The target is a contact-dependent growth inhibition system immunity protein from Luteibacter.

Target sequence: MSLKPRRGASAYLKPEFILVDTFSGLGLMGRDPMGLSACLNADAEPEILGNAVKGALEKSRWLSLDEYPTFFDWKERKKDEAARDAHLIEAFGYKTRKQLYRDMKCCSIYEADGIIVVSPTVHERLDAWTGEGIDQEDKVAVALSSSLKEIGDALILGFSRCR

Starting minibinder sequence: MPDYRRMLILLVDIVAKMDPDFREIAEEMKRQMPDMDLEDMLDRVLMLLERMEEHFGGSQSPDDRKFLSQMYELARDLREEIDEENQ

Structure prediction before any mutation:
Amino acid sequence: MSLKPRRGASAYLKPEFILVDTFSGLGLMGRDPMGLSACLNADAEPEILGNAVKGALEKSRWLSLDEYPTFFDWKERKKDEAARDAHLIEAFGYKTRKQLYRDMKCCSIYEADGIIVVSPTVHERLDAWTGEGIDQEDKVAVALSSSLKEIGDALILGFSRCR
Amino acid sequence: MPDYRRMLILLVDIVAKMDPDFREIAEEMKRQMPDMDLEDMLDRVLMLLERMEEHFGGSQSPDDRKFLSQMYELARDLREEIDEENQ
């Protein structure tokens, strides 16, 4: 249930890169600009992926209601997202935001009570992903205490189940 | 969650900042919410989110659809939690 404390991250896959971002919030979750944003080679070893996932989760904040208005300042969030998109477009030679997001896969990653759950998603359009059509059996659970390789393998498996 | 009223007001505030087309409605709703009981506040928030979802049906807003889906899920979870506490 989204009201219970948890740590969050999101991972994205393109042929050119893997991106792992810290997500923070309270019920609602969003990319935390103060968290980790790890841009990795698309063929990164599982240990490197696992380290990025654990690092991103470690930086995740479960906010107080007092922090909500600042964290979800929509004008600042749009500005930050535009800056990140522009950086990725330039770094990897894309031409447009649409090209950046084309065929991009996304996994949601949550940790609670020592269990990491990697949830594949369905790419709905552009920068929108949904869990609709994803069964509980498609999710990949791995202990937080697992090796970095095991956590990285869980993410790789999660990406393989994205649609 | 001990302060459901405050959480619901903050969700409406996010709506007001998220979509200019809904800003005026959301601000008016924020003015009315202190005078509502909790169940009425929640019903109004769910109605607002449903209208936004219809508006976003063809929209290309970044992350906005994901956020809207999360807000809707959160409001439904609040409903369940409030119903359980009233037993």
């Amino acid at each position: 249930m989204s009201l219970k404390p948890r740590r969050g991250a999101s991972a994205y896959l393109k042929p050119e890169f893997i991106l792992v971002d810290t997500f923070s919030g309270l019920g609602l979750m969003g990319r935390d600009p103060m968290g980790l944003s790890a841009c990795l080679n698309a063929d990164a070893e599982p240990e490197i992926l696992g380290n990025a996932v654990k690092g991103a989760l470690e930086k995740s904040r479960w906010l107080s209601l007092d922090e909500y208005p600042t964290f979800f300042d929509w004008k600042e969030r749009k500005k930050d997202e535009a800056a990140r998109d522009a950086h990725l477009i330039e770094a990897f030679g894309y031409k447009t935001r649409k090209q950046l997001y084309r065929d991009m896969k996304c996994c949601s990653i949550y940790e609670a009570d020592g269990i990491i759950v990697v949830s594949p998603t369905v790419h709905e359009r552009l920068d929108a992903w949904t869990g609709e059509g994803i069964d509980q059996e498609d999710k990949v659970a791995v202990a937080l205490s697992s090796s970095l390789k095991e956590i990285g393998d869980a993410l790789i498996l999660g990406f393989s189940r994205c649609r | 969650m001990p302060d459901y009223r405050r959480m619901l007001i903050l969700l409406v505030d996010i709506v007001a900042k998220m979509d200019p087309d809904f800003r005026e409605i959301a601000e008016e709703m924020k003015r009315q919410m202190p005078d509502m009981d909790l169940e009425d506040m929640l019903d109004r928030v769910l109605m607002l989110l449903e209208r936004m979802e219809e508006h976003f049906g063809g929209s290309q807003s970044p992350d906005d659809r994901k956020f809207l889906s999360q807000m809707y899920e959160l409001a439904r979870d609040l409903r369940e939690e409030i119903d359980e506490e009233n037993q």

All structures and binding outcomes described here were computed, and none was measured in an experiment.

## Candidate 1

R65A + E81Y made the binder a poorer predicted binder than the starting design, which remained the running best. Binder R65, in helix 4, had formed a salt bridge with target E124 while lying near the like-charged R125. Binder E81 had only grazed target L3. Alanine cannot form that bridge, but the candidate had no reliable placement on the target, so the cause was uncertain.

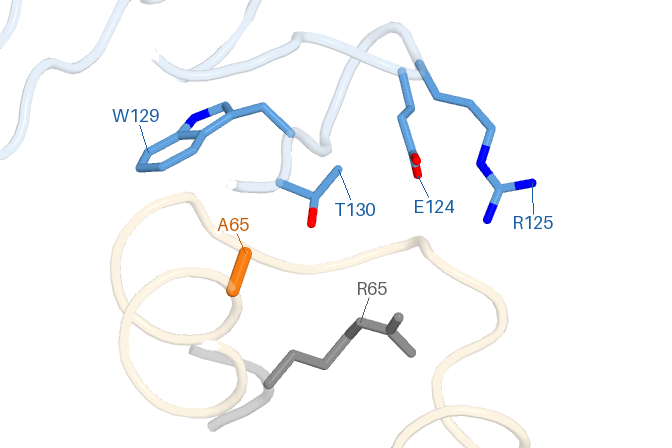
R65A near target E124 and R125, with the old side chain gray, the new one orange and target residues blue. Throughout, dashed lines are the polar contacts of just the one model drawn; the text counts only contacts that most of the models share.

## Candidate 2

D63Y + A75V gave a better predicted binder and became the running best. In helix 4, binder D63 had sat near target E81, acid against acid. Tyrosine removed that pairing and lay against the target's W74, K78 and E81, whose side chains offer hydrocarbon surface to a ring. This probably explained the gain, although A75V, which made no lasting target contact, was not tested separately. The improvement came despite the loss of binder R65's salt bridge.

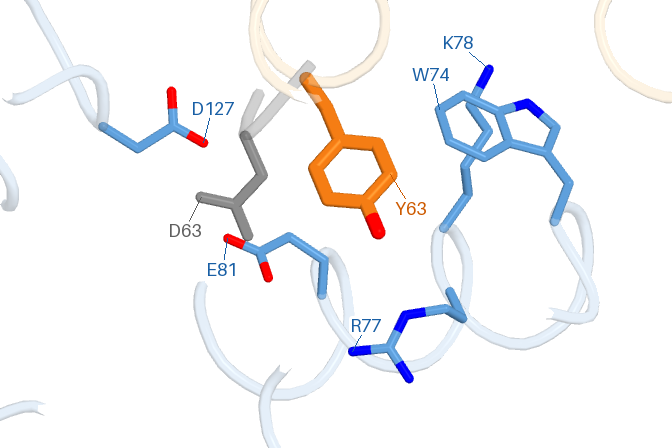
D63Y beside target W74, K78 and E81.

## Candidate 3

With R6N + D64L, the candidate was a far poorer predicted binder. Binder R6, in helix 1, had rested on target L65 and paired with D66. Binder D64, in helix 4, had rested on target W74 and paired with K78. Neutral replacements can sustain neither salt bridge, a plausible reason why no dependable binding arrangement emerged.

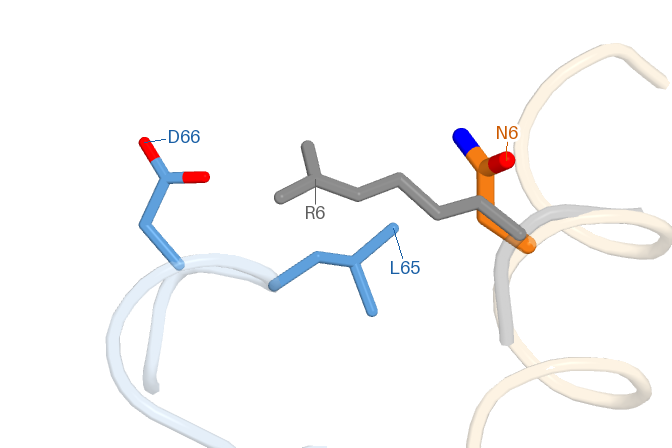
R6N near target L65 and D66, with the variant laid onto the earlier design's pose.

## Candidate 4

D64T + L78E also produced a far poorer predicted binder, whose position on the target was uncertain. Threonine, like leucine before it, lacked the charge that binder D64 had offered target K78. Near the end of helix 4, glutamate replaced a leucine that had leaned on the target's nonpolar L3. Either mismatch could have been responsible.

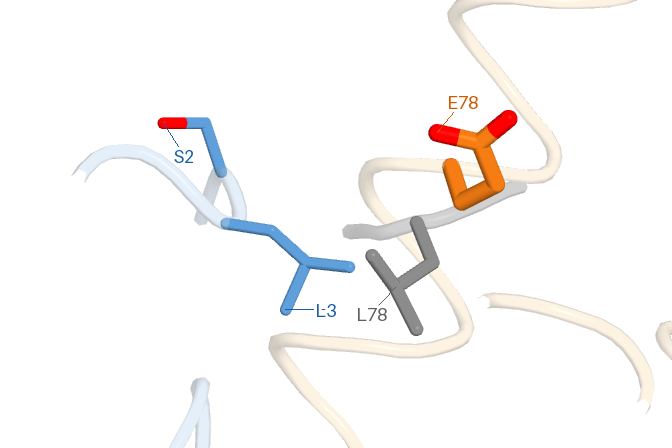
L78E near target S2 and L3.

## Candidate 5

M7I + Y63W yielded a poorer predicted binder. In helix 1, binder M7 had contacted the target's L26, L65 and Y68; isoleucine kept the leucines and reached L3 but lost Y68. Tryptophan at binder position 63 kept target W74 and E81 but lost K78. Shape may have mattered more than hydrophobicity at these sites.

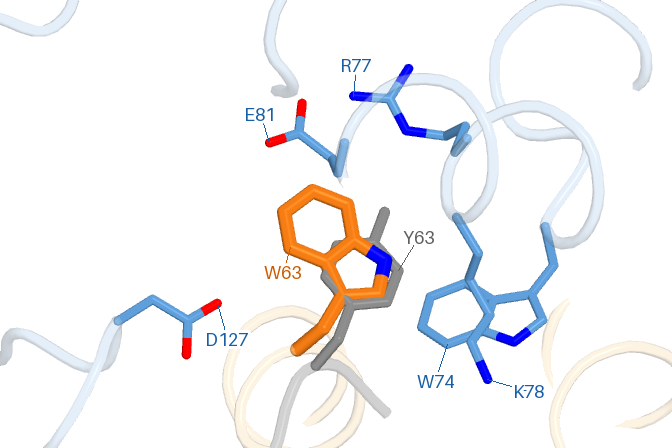
Y63W beside target W74, K78 and E81.

## Candidate 6

The pair Y63L + L78Y made a far poorer predicted binder. It removed the ring that had covered the target's W74, K78 and E81, and put a bulkier ring where leucine had met target L3. Both could have spoiled the fit, but no trustworthy model of the complex was available to show how.

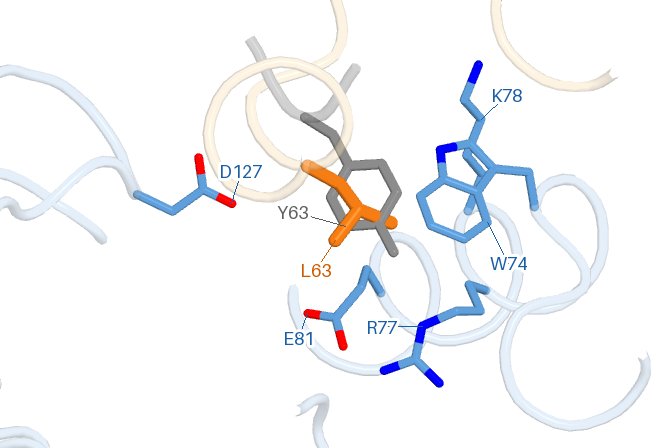
Y63L near target W74, K78 and E81.

## Candidate 7

F67Q alone was enough to give a poorer predicted binder. From helix 4, binder F67 had nestled among the target's L28, F72 and W74, whereas glutamine touched only W74. A new salt bridge between binder R76 and target E132 did not compensate. This hydrophobic patch appeared to favor a large nonpolar ring over a polar amide.

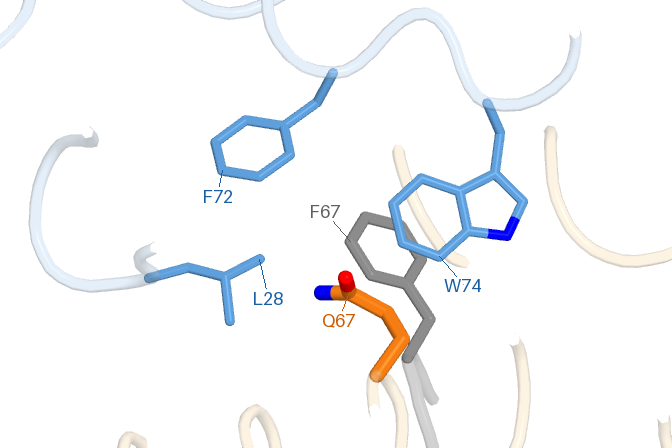
F67Q among target L28, F72 and W74.

## Candidate 8

The candidate carrying M18R + K66H was a poorer predicted binder. Arginine at position 18, in helix 1, still lay on target W74 as methionine had. Binder position 66 stayed marginal, brushing target W129 instead of D127. Elsewhere, binder Y63 lost target E81 and binder D64 lost target W74, so the new side chains may have unsettled their neighbors.

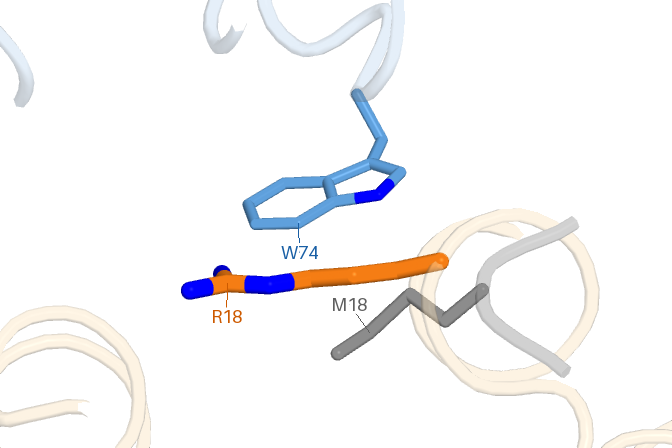
M18R beside target W74.

## Candidate 9

A better predicted binder came from P62G + K66N, the new running best. At the start of helix 4, binder P62 had rested on target L126; glycine instead made a backbone hydrogen bond to target D127. Trading a rigid ring for a flexible residue may have let the backbone approach this loop. N66 only skimmed target W129, much as histidine had, which pointed toward glycine without isolating its effect.

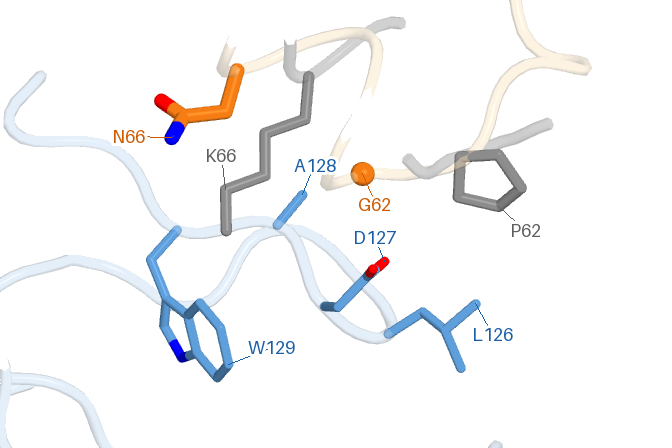
P62G + K66N beside target L126, D127 and W129.

## Candidate 10

M18L + Q70V resulted in a far poorer predicted binder that could not be placed with confidence. Binder M18 had lain on target W74, and binder Q70, midway along helix 4, had hydrogen-bonded to the backbone of target M29. Valine has no side-chain group for that bond, a likely cost, though the leucine may also have contributed.

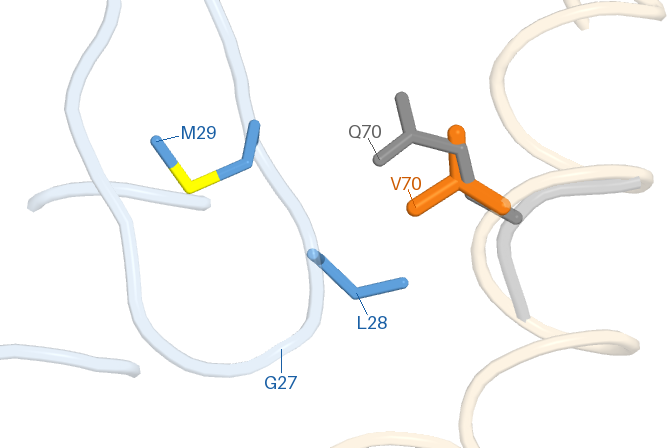
Q70V near target G27, L28 and M29, with the variant laid onto the earlier design's pose.

## Candidate 11

Combining M18I + M71G gave a far poorer predicted binder. Isoleucine preserved the contact with target W74. In helix 4, however, binder M71 had pressed against target L28, which glycine scarcely reached. Lost hydrophobic cover and glycine's tendency to destabilize helices made M71G the likelier culprit.

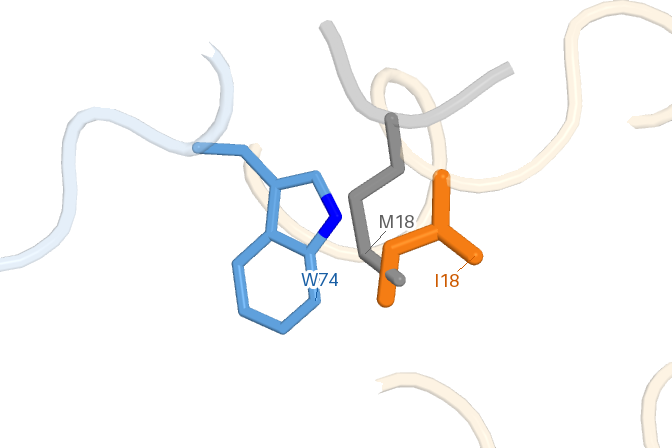
M18I beside target W74.

## Candidate 12

M7L + K17E made a better predicted binder and took over as the running best. Leucine at binder position 7 retained the target's L3 and L65 and exchanged L26 for Y68, which isoleucine had missed. Further along helix 1, K17 had hardly met target W74, whereas glutamate lay against it and hydrogen-bonded to its backbone. These gains apparently outweighed the nearby negative charge of target D73, though their separate shares were unknown.

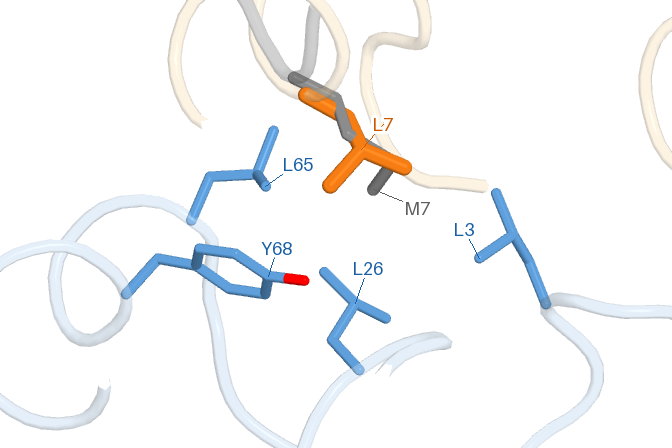
M7L among target L3, L26, L65 and Y68.

## Candidate 13

D3F + S61D left the candidate a roughly equal predicted binder, and neither mutation was carried forward. Both loop positions had made only glancing contact. Binder F3 now covered the target's L26 and L65, but binder P2 lost target L3 and L26. Binder D61 formed a salt bridge with target K78 while approaching the like-charged D127. Gains and costs may have cancelled.

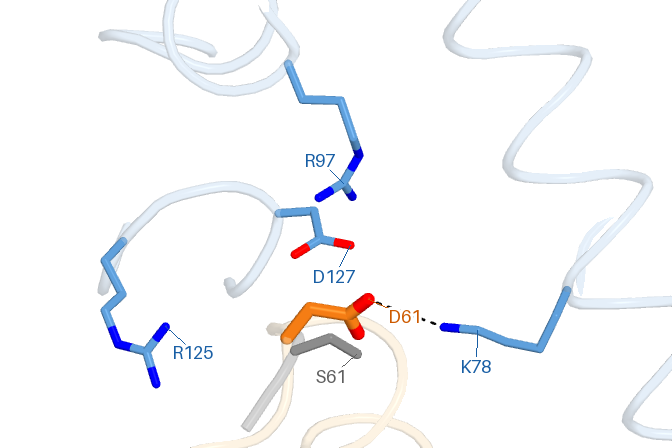
S61D near target K78 and D127.

## Candidate 14

With Y63L + Q70P, the design became a poorer predicted binder and sat differently on the target. Binder Y63 had contacted the target's W74, K78 and E81, hydrogen-bonded to R77 and made a backbone hydrogen bond to D127; leucine touched just F72 and W74. Proline, which also disrupts helices, met target G27 and lost glutamine's bond to M29. Either change could have caused the shift.

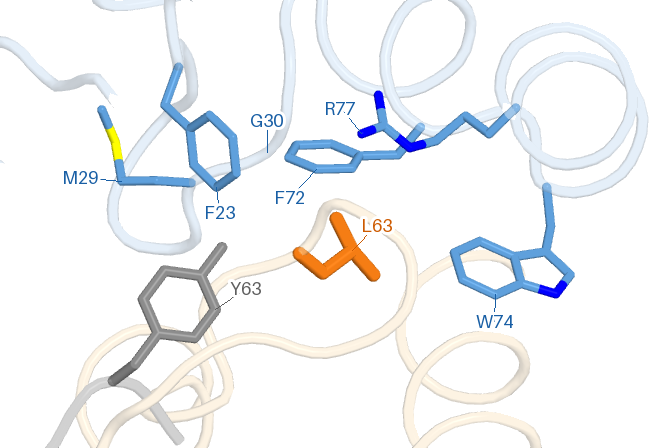
Y63L near target F72, W74 and R77, with the old binder laid onto the new pose.

## Candidate 15

The single mutation S69D gave a better predicted binder, which became the running best. Neither serine nor aspartate at this helix 4 position held a target contact, so no direct interaction explained the gain. Elsewhere, binder L74 regained target L3 and binder D77 hydrogen-bonded to target S2, while binder P2, Y4 and L7 lost target L3. The effect was presumably indirect.

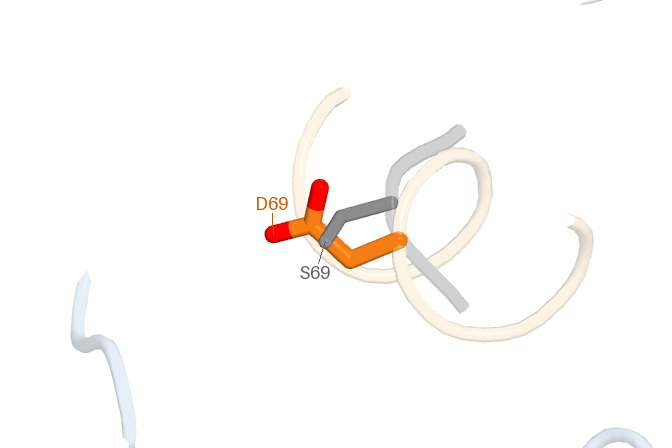
S69D, with no target residue close enough to be drawn.

## Candidate 16

D3L + Q70R gave a far poorer predicted binder. Leucine in the binder's opening loop added contact with the target's L3 and L65, but binder P2 lost its hold nearby and binder R6 lost its salt bridge to target D66. Binder Q70 had fitted against target L28 and M29 and bonded to the M29 backbone; arginine barely reached either. As with valine and proline, losing glutamine's fit was a plausible cause, though never tested alone.

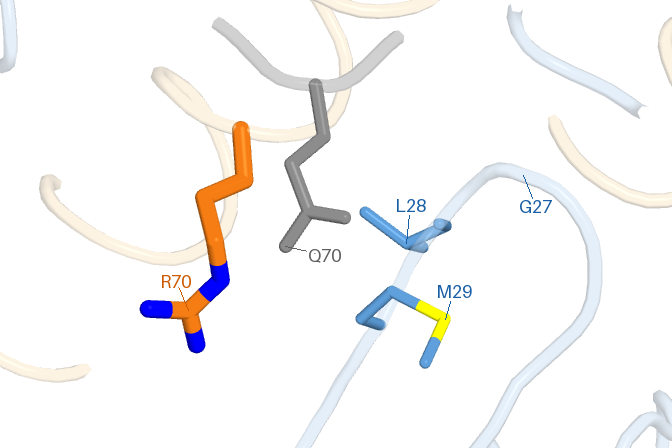
Q70R near target G27, L28 and M29.

## The final design

Candidate 15 was the best overall, a far better predicted binder than the start, with a confidently modelled interface. It carried M7L + K17E + P62G + Y63 in place of D63, together with K66N + S69D + A75V.

Final sequence: MPDYRRLLILLVDIVAEMDPDFREIAEEMKRQMPDMDLEDMLDRVLMLLERMEEHFGGSQSGYDRNFLDQMYELVRDLREEIDEENQ

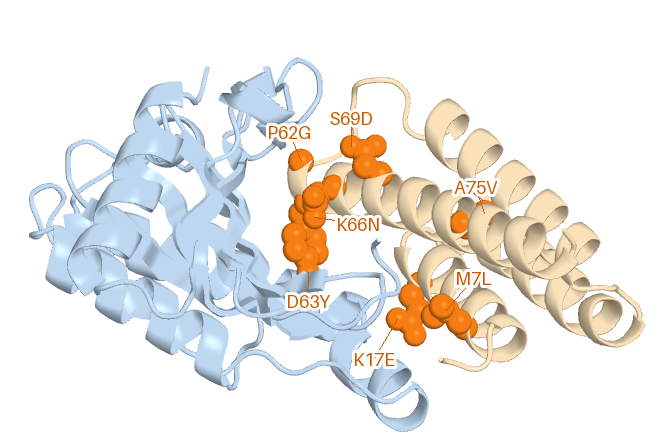
The final complex, with the target pale blue, the binder pale orange and side chains that differ from the start as orange spheres.

The predictions favored a hydrophobic core supplied by helices 1 and 4. Binder L7, L10 and I14 covered the surface around target L65 and Y68, F67 and M71 covered target L28, and L74 and L78 met target L3. Target W74 was a focal point, contacted by binder E17, M18, Y63, D64 and F67. Position 67 favored an aromatic ring, and position 63 did best with tyrosine.

Around this core, the favored designs kept a positive R6 facing target D66, a negative D64 facing target K78 and a glutamine at position 70 bonded to the target's M29 backbone. They also had glycine at position 62, bonded to target D127. The predictions argued against making the core polar, stripping it to glycine, removing those salt bridges or replacing Q70 or L78. Apart from F67Q, these warnings rested on paired mutations, so they were less certain for any one position.